Engineer: What surface does this minibinder cover on its target, the protocatechuate 3,4-dioxygenase alpha subunit from Nonomuraea cavernae?

Target: MTLTPSQTVGPFYGYALPYEHDWELVAEGHPEAITLSGRVLDGAGEPVPDALLELWLGFTGDRGALLRGDGLVSGFGRCGTAPDGSYRFRTVRPSGPYLSLQIFARGLLRSVLTRVYLEDRPDPLLDSLDPARRRTLIATGSGDSYHFDVRLQGTGETVFLDF

Starting binder: GQVEVELQGVRPAKDGGFHVMVIFLRLRDNKLMRAAVAIDKDDNMYVFDQDGEEMEDEDIADALIEWIEEEAAEIVENQMEYFRRKLN

Backbone model:
């Protein structure tokens, strides 16, 4: 079977509704806003155009935590990469220890899921990894601007959750 | 089946409904898995596996729906309301 519409119809393959400003989990000017940006790169270190990222504030912990319920913060954002592989989101710091980031790209059999830690901290996943692997999950930045590259393969490959 | 569930979040779907994305541990074999619970505009729920196929294990599907209704309802409803406002 060649690439058919039925292979792309599942709930994990881009059937989130695209909408205007879907990269914005909070409105411009929100007092707690932060920016997360970076590039999606392949195993040769080249940009991956036409990748799709889904960012989740999520909730984590022993039964999860409620997202802030004031109606001003989305728990979800999406952003396609530019020709240079770049992406961006405007979000807030998560109440839990990390943001979840899902990447869809040509050449992946399934989407991949990773975690974005805004700071290095004690964490069961981070503590299970050697320092180089651990560092792939930690965003860099200062103030309200954070950088996180996704490397799909190769040297410095981002750690992805195994399903 | 018995599961331990983590809510990943809610995203809008193009049919006027929503997907509730979850990660869960299937307790009978401790396997970490993903699923989506689609909620249509009439509030019917359908459970799909990570390949987009209807969840084969009906006990797991029922457990995921029950978990959403009992443990995640406030978050899910707040996120659906957010998107309804944003997309109008």
């Amino acid at each position: 079977m060649t690439l058919t519409p039925s292979q792309t119809v599942g709930p994990f393959y881009g059937y989130a509704l695209p909408y205007e400003h879907d990269w914005e989990l909070v409105a411009e000017g929100h007092p707690e806003a932060i920016t997360l940006s970076g590039r999606v790169l392949d195993g040769a270190g080249e940009p991956v155009p036409d990748a799709l990222l889904e960012l989740w504030l999520g909730f984590t912990g022993d039964r999860g935590a409620l997202l802030r319920g004031d109606g001003l913060v989305s728990g979800f954002g999406r952003c396609g990469t530019a020709p240079d592989g770049s992406y961006r989101f405007r979000t807030v710091r998560p109440s839990g220890p990390y943001l979840s980031l899902q990447i869809f790209a040509r050449g992946l059999l399934r989407s991949v899921l990773t975690r974005v830690y805004l700071e290095d901290r004690p964490d069961p996943l981070l503590d299970s990894l050697d320092p180089a692997r651990r560092r792939t999950l930690i965003a860099t930045g200062s103030g309200d601007s954070y950088h996180f590259d996704v490397r799909l393969q190769g040297t410095g490959e981002t750690v992805f959750l195994d399903f | 089946g018995q599961v331990e569930v983590e809510l990943q979040g809610v995203r809008p779907a193009k049919d006027g409904g929503f997907h509730v994305m979850v990660i869960f541990l299937r307790l009978r074999d401790n396997k970490l898995m993903r699923a989506a619970v689609a909620i249509d505009k009439d509030d019917n729920m359908y459970v799909f596996d990570q390949d987009g196929e209807e969840m084969e294990d009906e006990d797991i599907a029922d457990a995921l729906i029950e978990w959403i209704e009992e443990e995640a309802a406030e978050i899910v409803e707040n996120q659906m309301e957010y998107f309804r406002r944003k997309l109008n």

Analyst: It covers a patch of strands, loops and short helices rich in aromatic residues, including the target's F12, Y19, W56, F76 and F163. The 88-residue binder meets it with a sheet and a helix. All structures and binding effects here are computed, and none has been tested experimentally.

Engineer: What does Q79F do? On the binder's helix, Q79 rests against the target's L67 and hydrogen-bonds to the backbone of G75.

Analyst: Predicted affinity is lower. The ring meets the target's S74, but the binder shifts, and its H19 and F48 lose touch with the target's P11. The missing hydrogen bond or the added bulk may unsettle the fit. The starting design remains the parent, the best so far, on which each substitution is made.

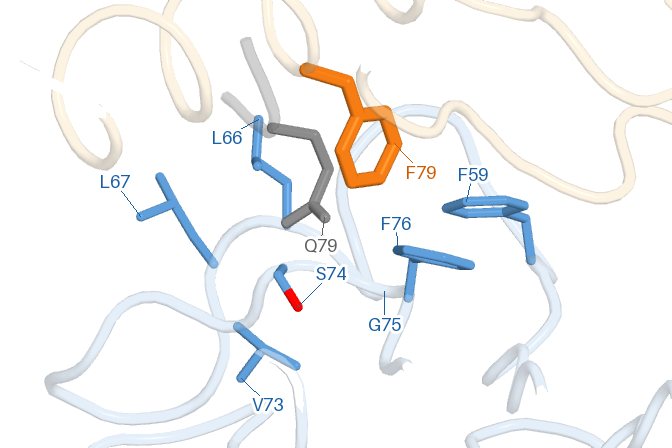
Q79F near the target's L67, S74 and G75, with the old side chain gray, the new one orange and target residues blue. Only one of the repeated predictions is pictured each time, with dashes for its possible hydrogen bonds; the discussion ignores those that don't recur across predictions.

Engineer: And F83M, a turn along the helix? F83 lies against the target's Y19 and F76.

Analyst: Computed binding is about level, so the parent stays. Methionine keeps F76 and loses Y19, while the binder's first strand gains hydrogen bonds to the target's G58, F59 and S100. Gains and losses may cancel.

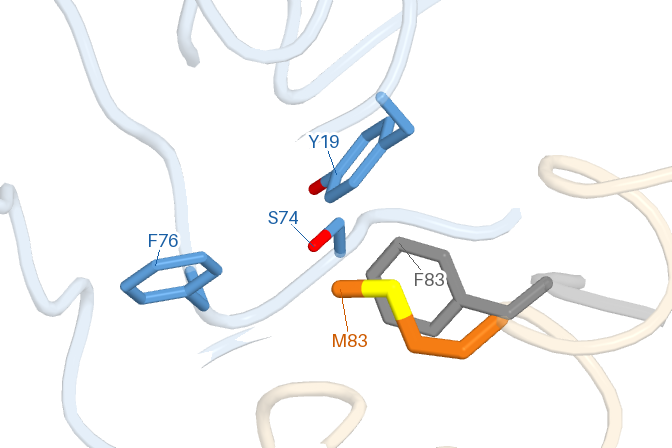
F83M beside the target's Y19 and F76.

Engineer: The binder's loop residue D51 forms a salt bridge with the target's R110. What happens with D51K?

Analyst: That design is less likely to bind, by the model, and is dropped. Lysine finds no lasting partner, and the binder's Q50 also loses R110. A positive charge facing arginine is probably repelled.

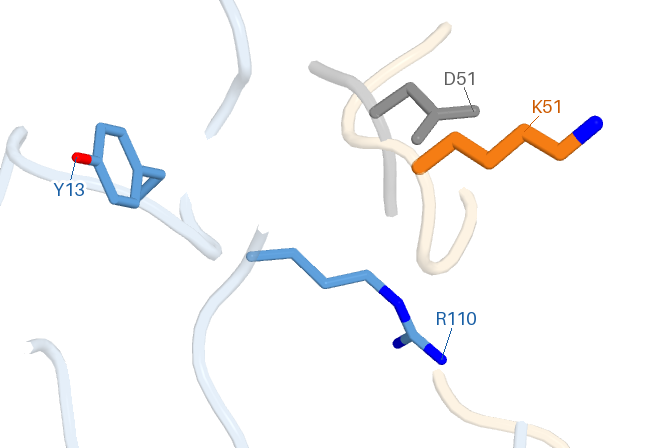
D51K with the target's Y13 and R110.

Engineer: How about R34Q, in the binder's third strand? R34 leans on the target's F12 and F163 and hydrogen-bonds to S111.

Analyst: It is predicted to boost binding, and this design becomes the parent. Glutamine keeps F163, gives up F12 and S111, and hydrogen-bonds to the target's Q102. A shorter, neutral amide may suit this partly hydrophobic spot, close to the target's R110, better than a positive charge does.

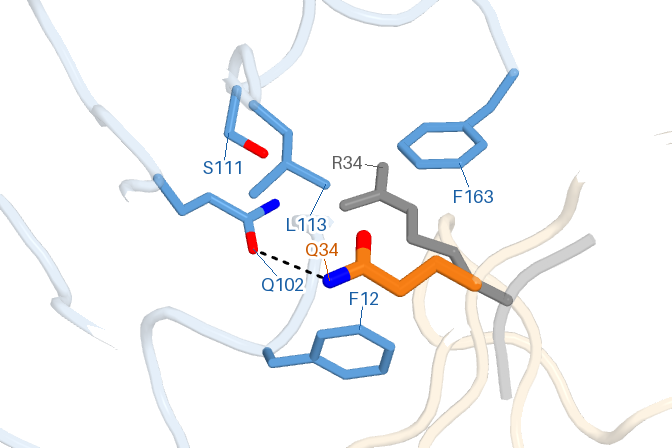
R34Q among the target's F12, Q102, S111 and F163.

Engineer: On that parent, what does D51Q make of the salt bridge to the target's R110?

Analyst: Predicted affinity hardly moves, and D51 stays. Glutamine still lies against R110 without the charge pairing. That suggests the trouble with lysine is more its positive charge than the lost bridge.

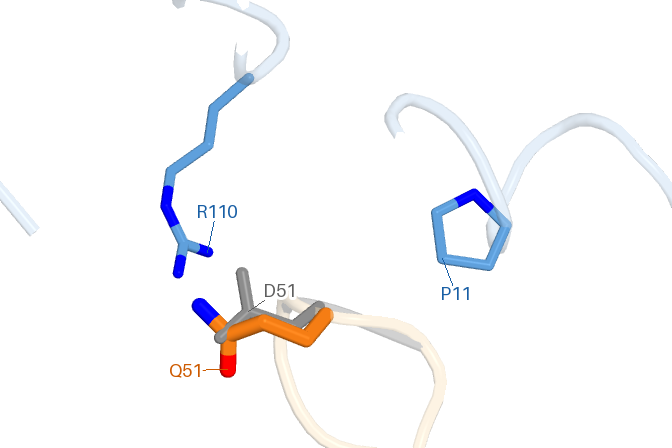
D51Q near the target's P11 and R110.

Engineer: What about R11I, in the binder's first strand? R11 touches the target's F12, A16, W56 and F76, hydrogen-bonds to the F12 backbone and forms a salt bridge with E54.

Analyst: Computed binding goes down sharply, so R11 is retained. Isoleucine still meets A16, W56 and F76 but loses F12 and E54. The site seems to need both parts of arginine: a long stem to lie among the rings and a charged tip to satisfy the polar groups between them.

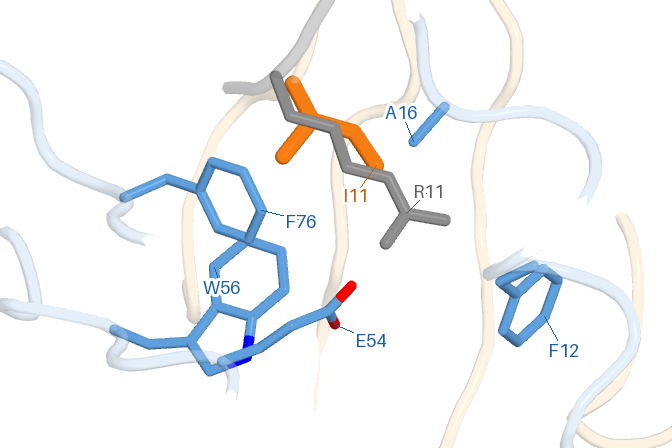
R11I amid the target's F12, A16, E54, W56 and F76.

Engineer: And Q8L, on the same strand? In this parent, Q8 lies on the target's W56, hydrogen-bonds to S100 and pairs backbone to backbone with G58.

Analyst: The calculation favors it, making it the new parent, with R34Q carried along. Leucine keeps W56 without those hydrogen bonds. Elsewhere, the binder's L32 reaches the target's L161, Q34 meets F12, and R11 bonds to the P11 backbone. Covering tryptophan with a nonpolar side chain is probably worth more here than the polar contacts.

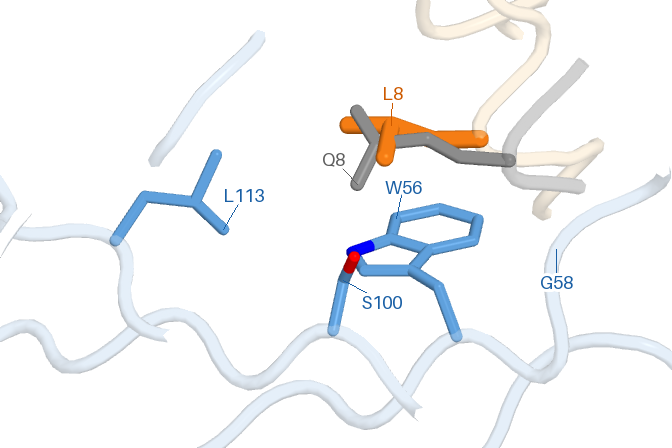
Q8L beside the target's W56, G58, S100 and L113.

Engineer: The binder's D51 still pairs with the target's R110. How does D51N fare?

Analyst: It is about as likely to bind as the parent, by the model, and is not adopted. Asparagine hydrogen-bonds to R110, so again a neutral amide appears able to stand in for the acid.

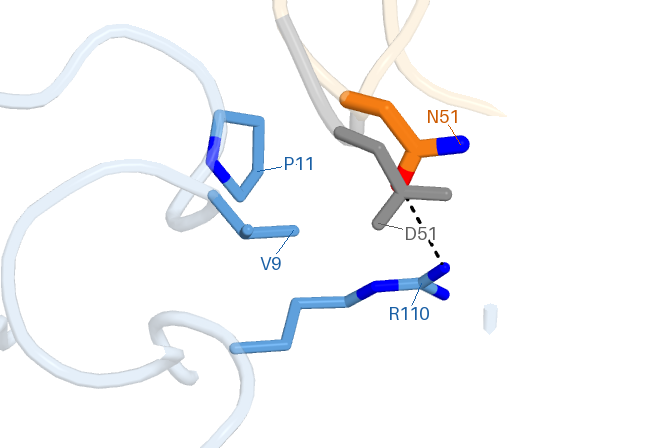
D51N near the target's V9, P11 and R110.

Engineer: What of A13G? This first-strand alanine only grazes the target's Y15, A16 and L17.

Analyst: The calculation has no real preference, so alanine stays. Glycine still brushes Y15 and L17, though the binder's R11 loses some contact with the target's P11 and F12. The methyl group apparently contributes little.

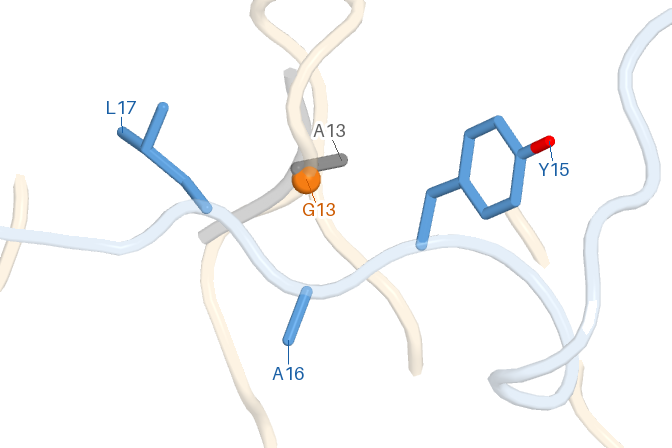
A13G alongside the target's Y15, A16 and L17.

Engineer: Back on the binder's helix, Q79 now hydrogen-bonds to the backbones of the target's V73 and G75. What does Q79Y give?

Analyst: Computed binding is essentially unchanged, and Q79 remains. Tyrosine trades those bonds for contact with the target's L66, S74 and G75. So neither ring size nor lost hydrogen bonds alone explains the phenylalanine result. The hydroxyl or the different parent could matter, but the contacts don't settle it.

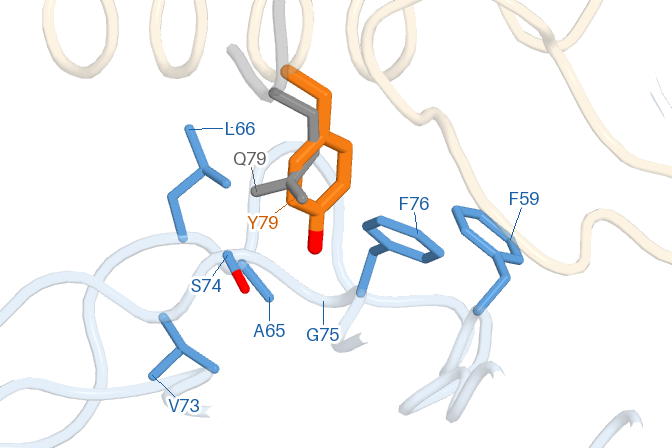
Q79Y with the target's L66, V73, S74 and G75.

Engineer: And M33F, in the binder's third strand, where methionine makes only faint contact with the target's F163?

Analyst: It is predicted neither to boost nor to diminish binding, and is left behind. Phenylalanine is just as marginal against F163, probably because this position points away from the face that its neighbors L32 and Q34 present.

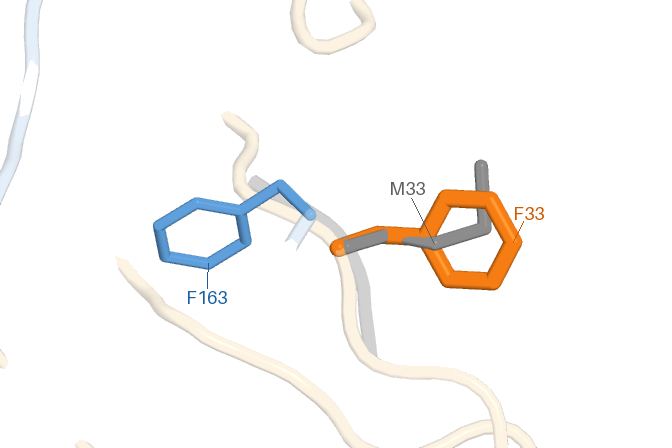
M33F near the target's F163.

Engineer: G9, in the binder's first strand, just skims the target's W56 and F59. What happens with G9E?

Analyst: The design is far less likely to bind, by the model, and is discarded. No reliable bound arrangement emerges, so there are no new contacts to trust. Glycine may let the strand lie close to the target, where glutamate would crowd it and bring a negative charge near the target's E54.

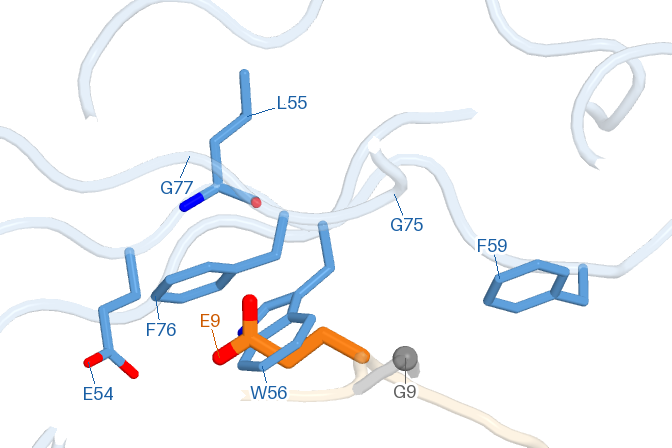
G9E laid onto the parent's pose, near the target's E54, W56, F59 and F76.

Engineer: How about E53L, at a binder loop position that lightly touches the target's T8?

Analyst: Predicted affinity stays about the same, as does the parent. Leucine makes no consistent contact with the target, so its hydrophobic surface seems to have nothing to cover.

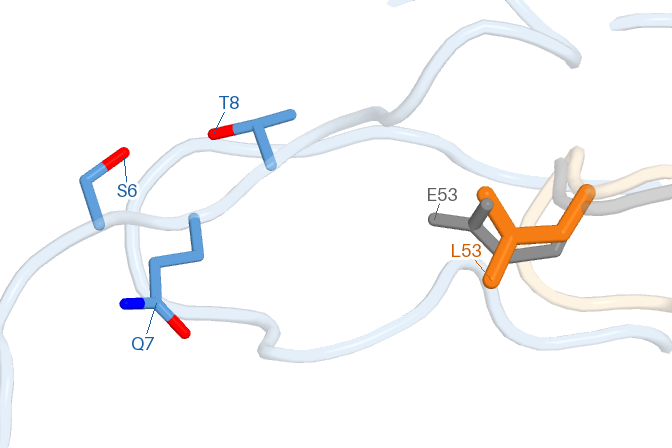
E53L near the target's S6, Q7 and T8.

Engineer: And E53Y, with a ring replacing that same glutamate by the target's T8?

Analyst: It is neither favored nor disfavored by the calculation, and E53 stays. Tyrosine merely brushes the target's V9. This position looks too peripheral for either substitution to matter.

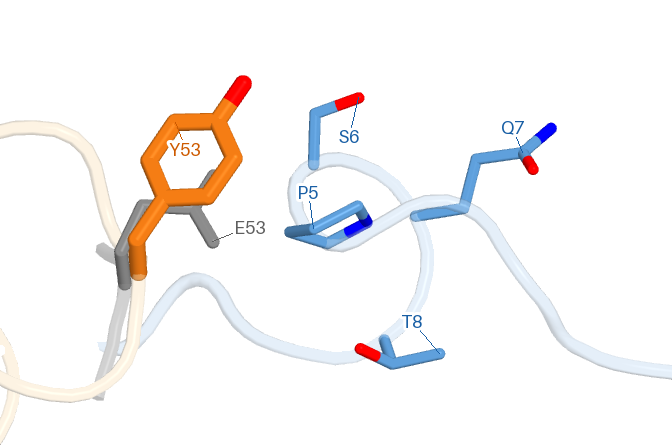
E53Y near the target's P5, S6, Q7 and T8.

Engineer: What does E6K do? In the binder's first strand, E6 hydrogen-bonds to the target's Y98.

Analyst: It is predicted to diminish binding greatly and is not kept. The model cannot place this binder with any certainty. Lysine cannot accept a hydrogen bond as glutamate does, and the target's nearby R115 may repel it, though both explanations are inferences.

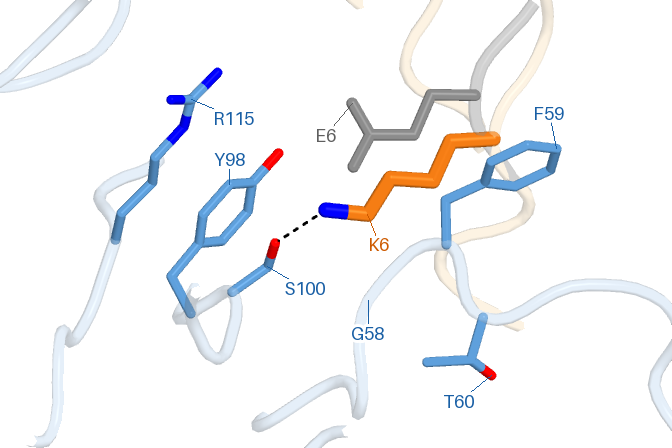
E6K with the target's Y98, S100 and R115.

Engineer: Which design comes out best overall?

Analyst: The one carrying R34Q and Q8L. Its predicted affinity is much higher than the starting design's, and its interface is modeled with confidence.

Final binder: GQVEVELLGVRPAKDGGFHVMVIFLRLRDNKLMQAAVAIDKDDNMYVFDQDGEEMEDEDIADALIEWIEEEAAEIVENQMEYFRRKLN

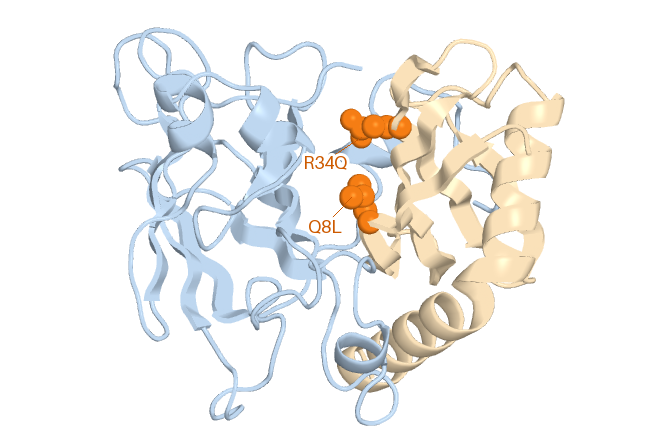
The final complex, with the target pale blue, the binder pale orange and the side chains at binder positions 8 and 34 as orange spheres.

Engineer: So what does this target want from a binder?

Analyst: The predictions put most weight on the binder's first strand. They favor glutamate at 6 for the target's Y98, leucine at 8 over W56, glycine at 9, and arginine at 11 reaching past the aromatic rings to E54. At 34, they prefer a neutral glutamine facing the target's Q102 and F163. At 51, an acid or an amide serves opposite R110.

Around these, the binder's M21, I23 and L32 cover hydrophobic target residues, though no substitution tests them, and its helix lies along the target's Y19 and F76. Binder positions 13, 33, 53 and 83 tolerate the substitutions tried, with no predicted gain. The calculations argue against lysine at 6 or 51, glutamate at 9, isoleucine at 11 and, at least in the starting design, phenylalanine at 79.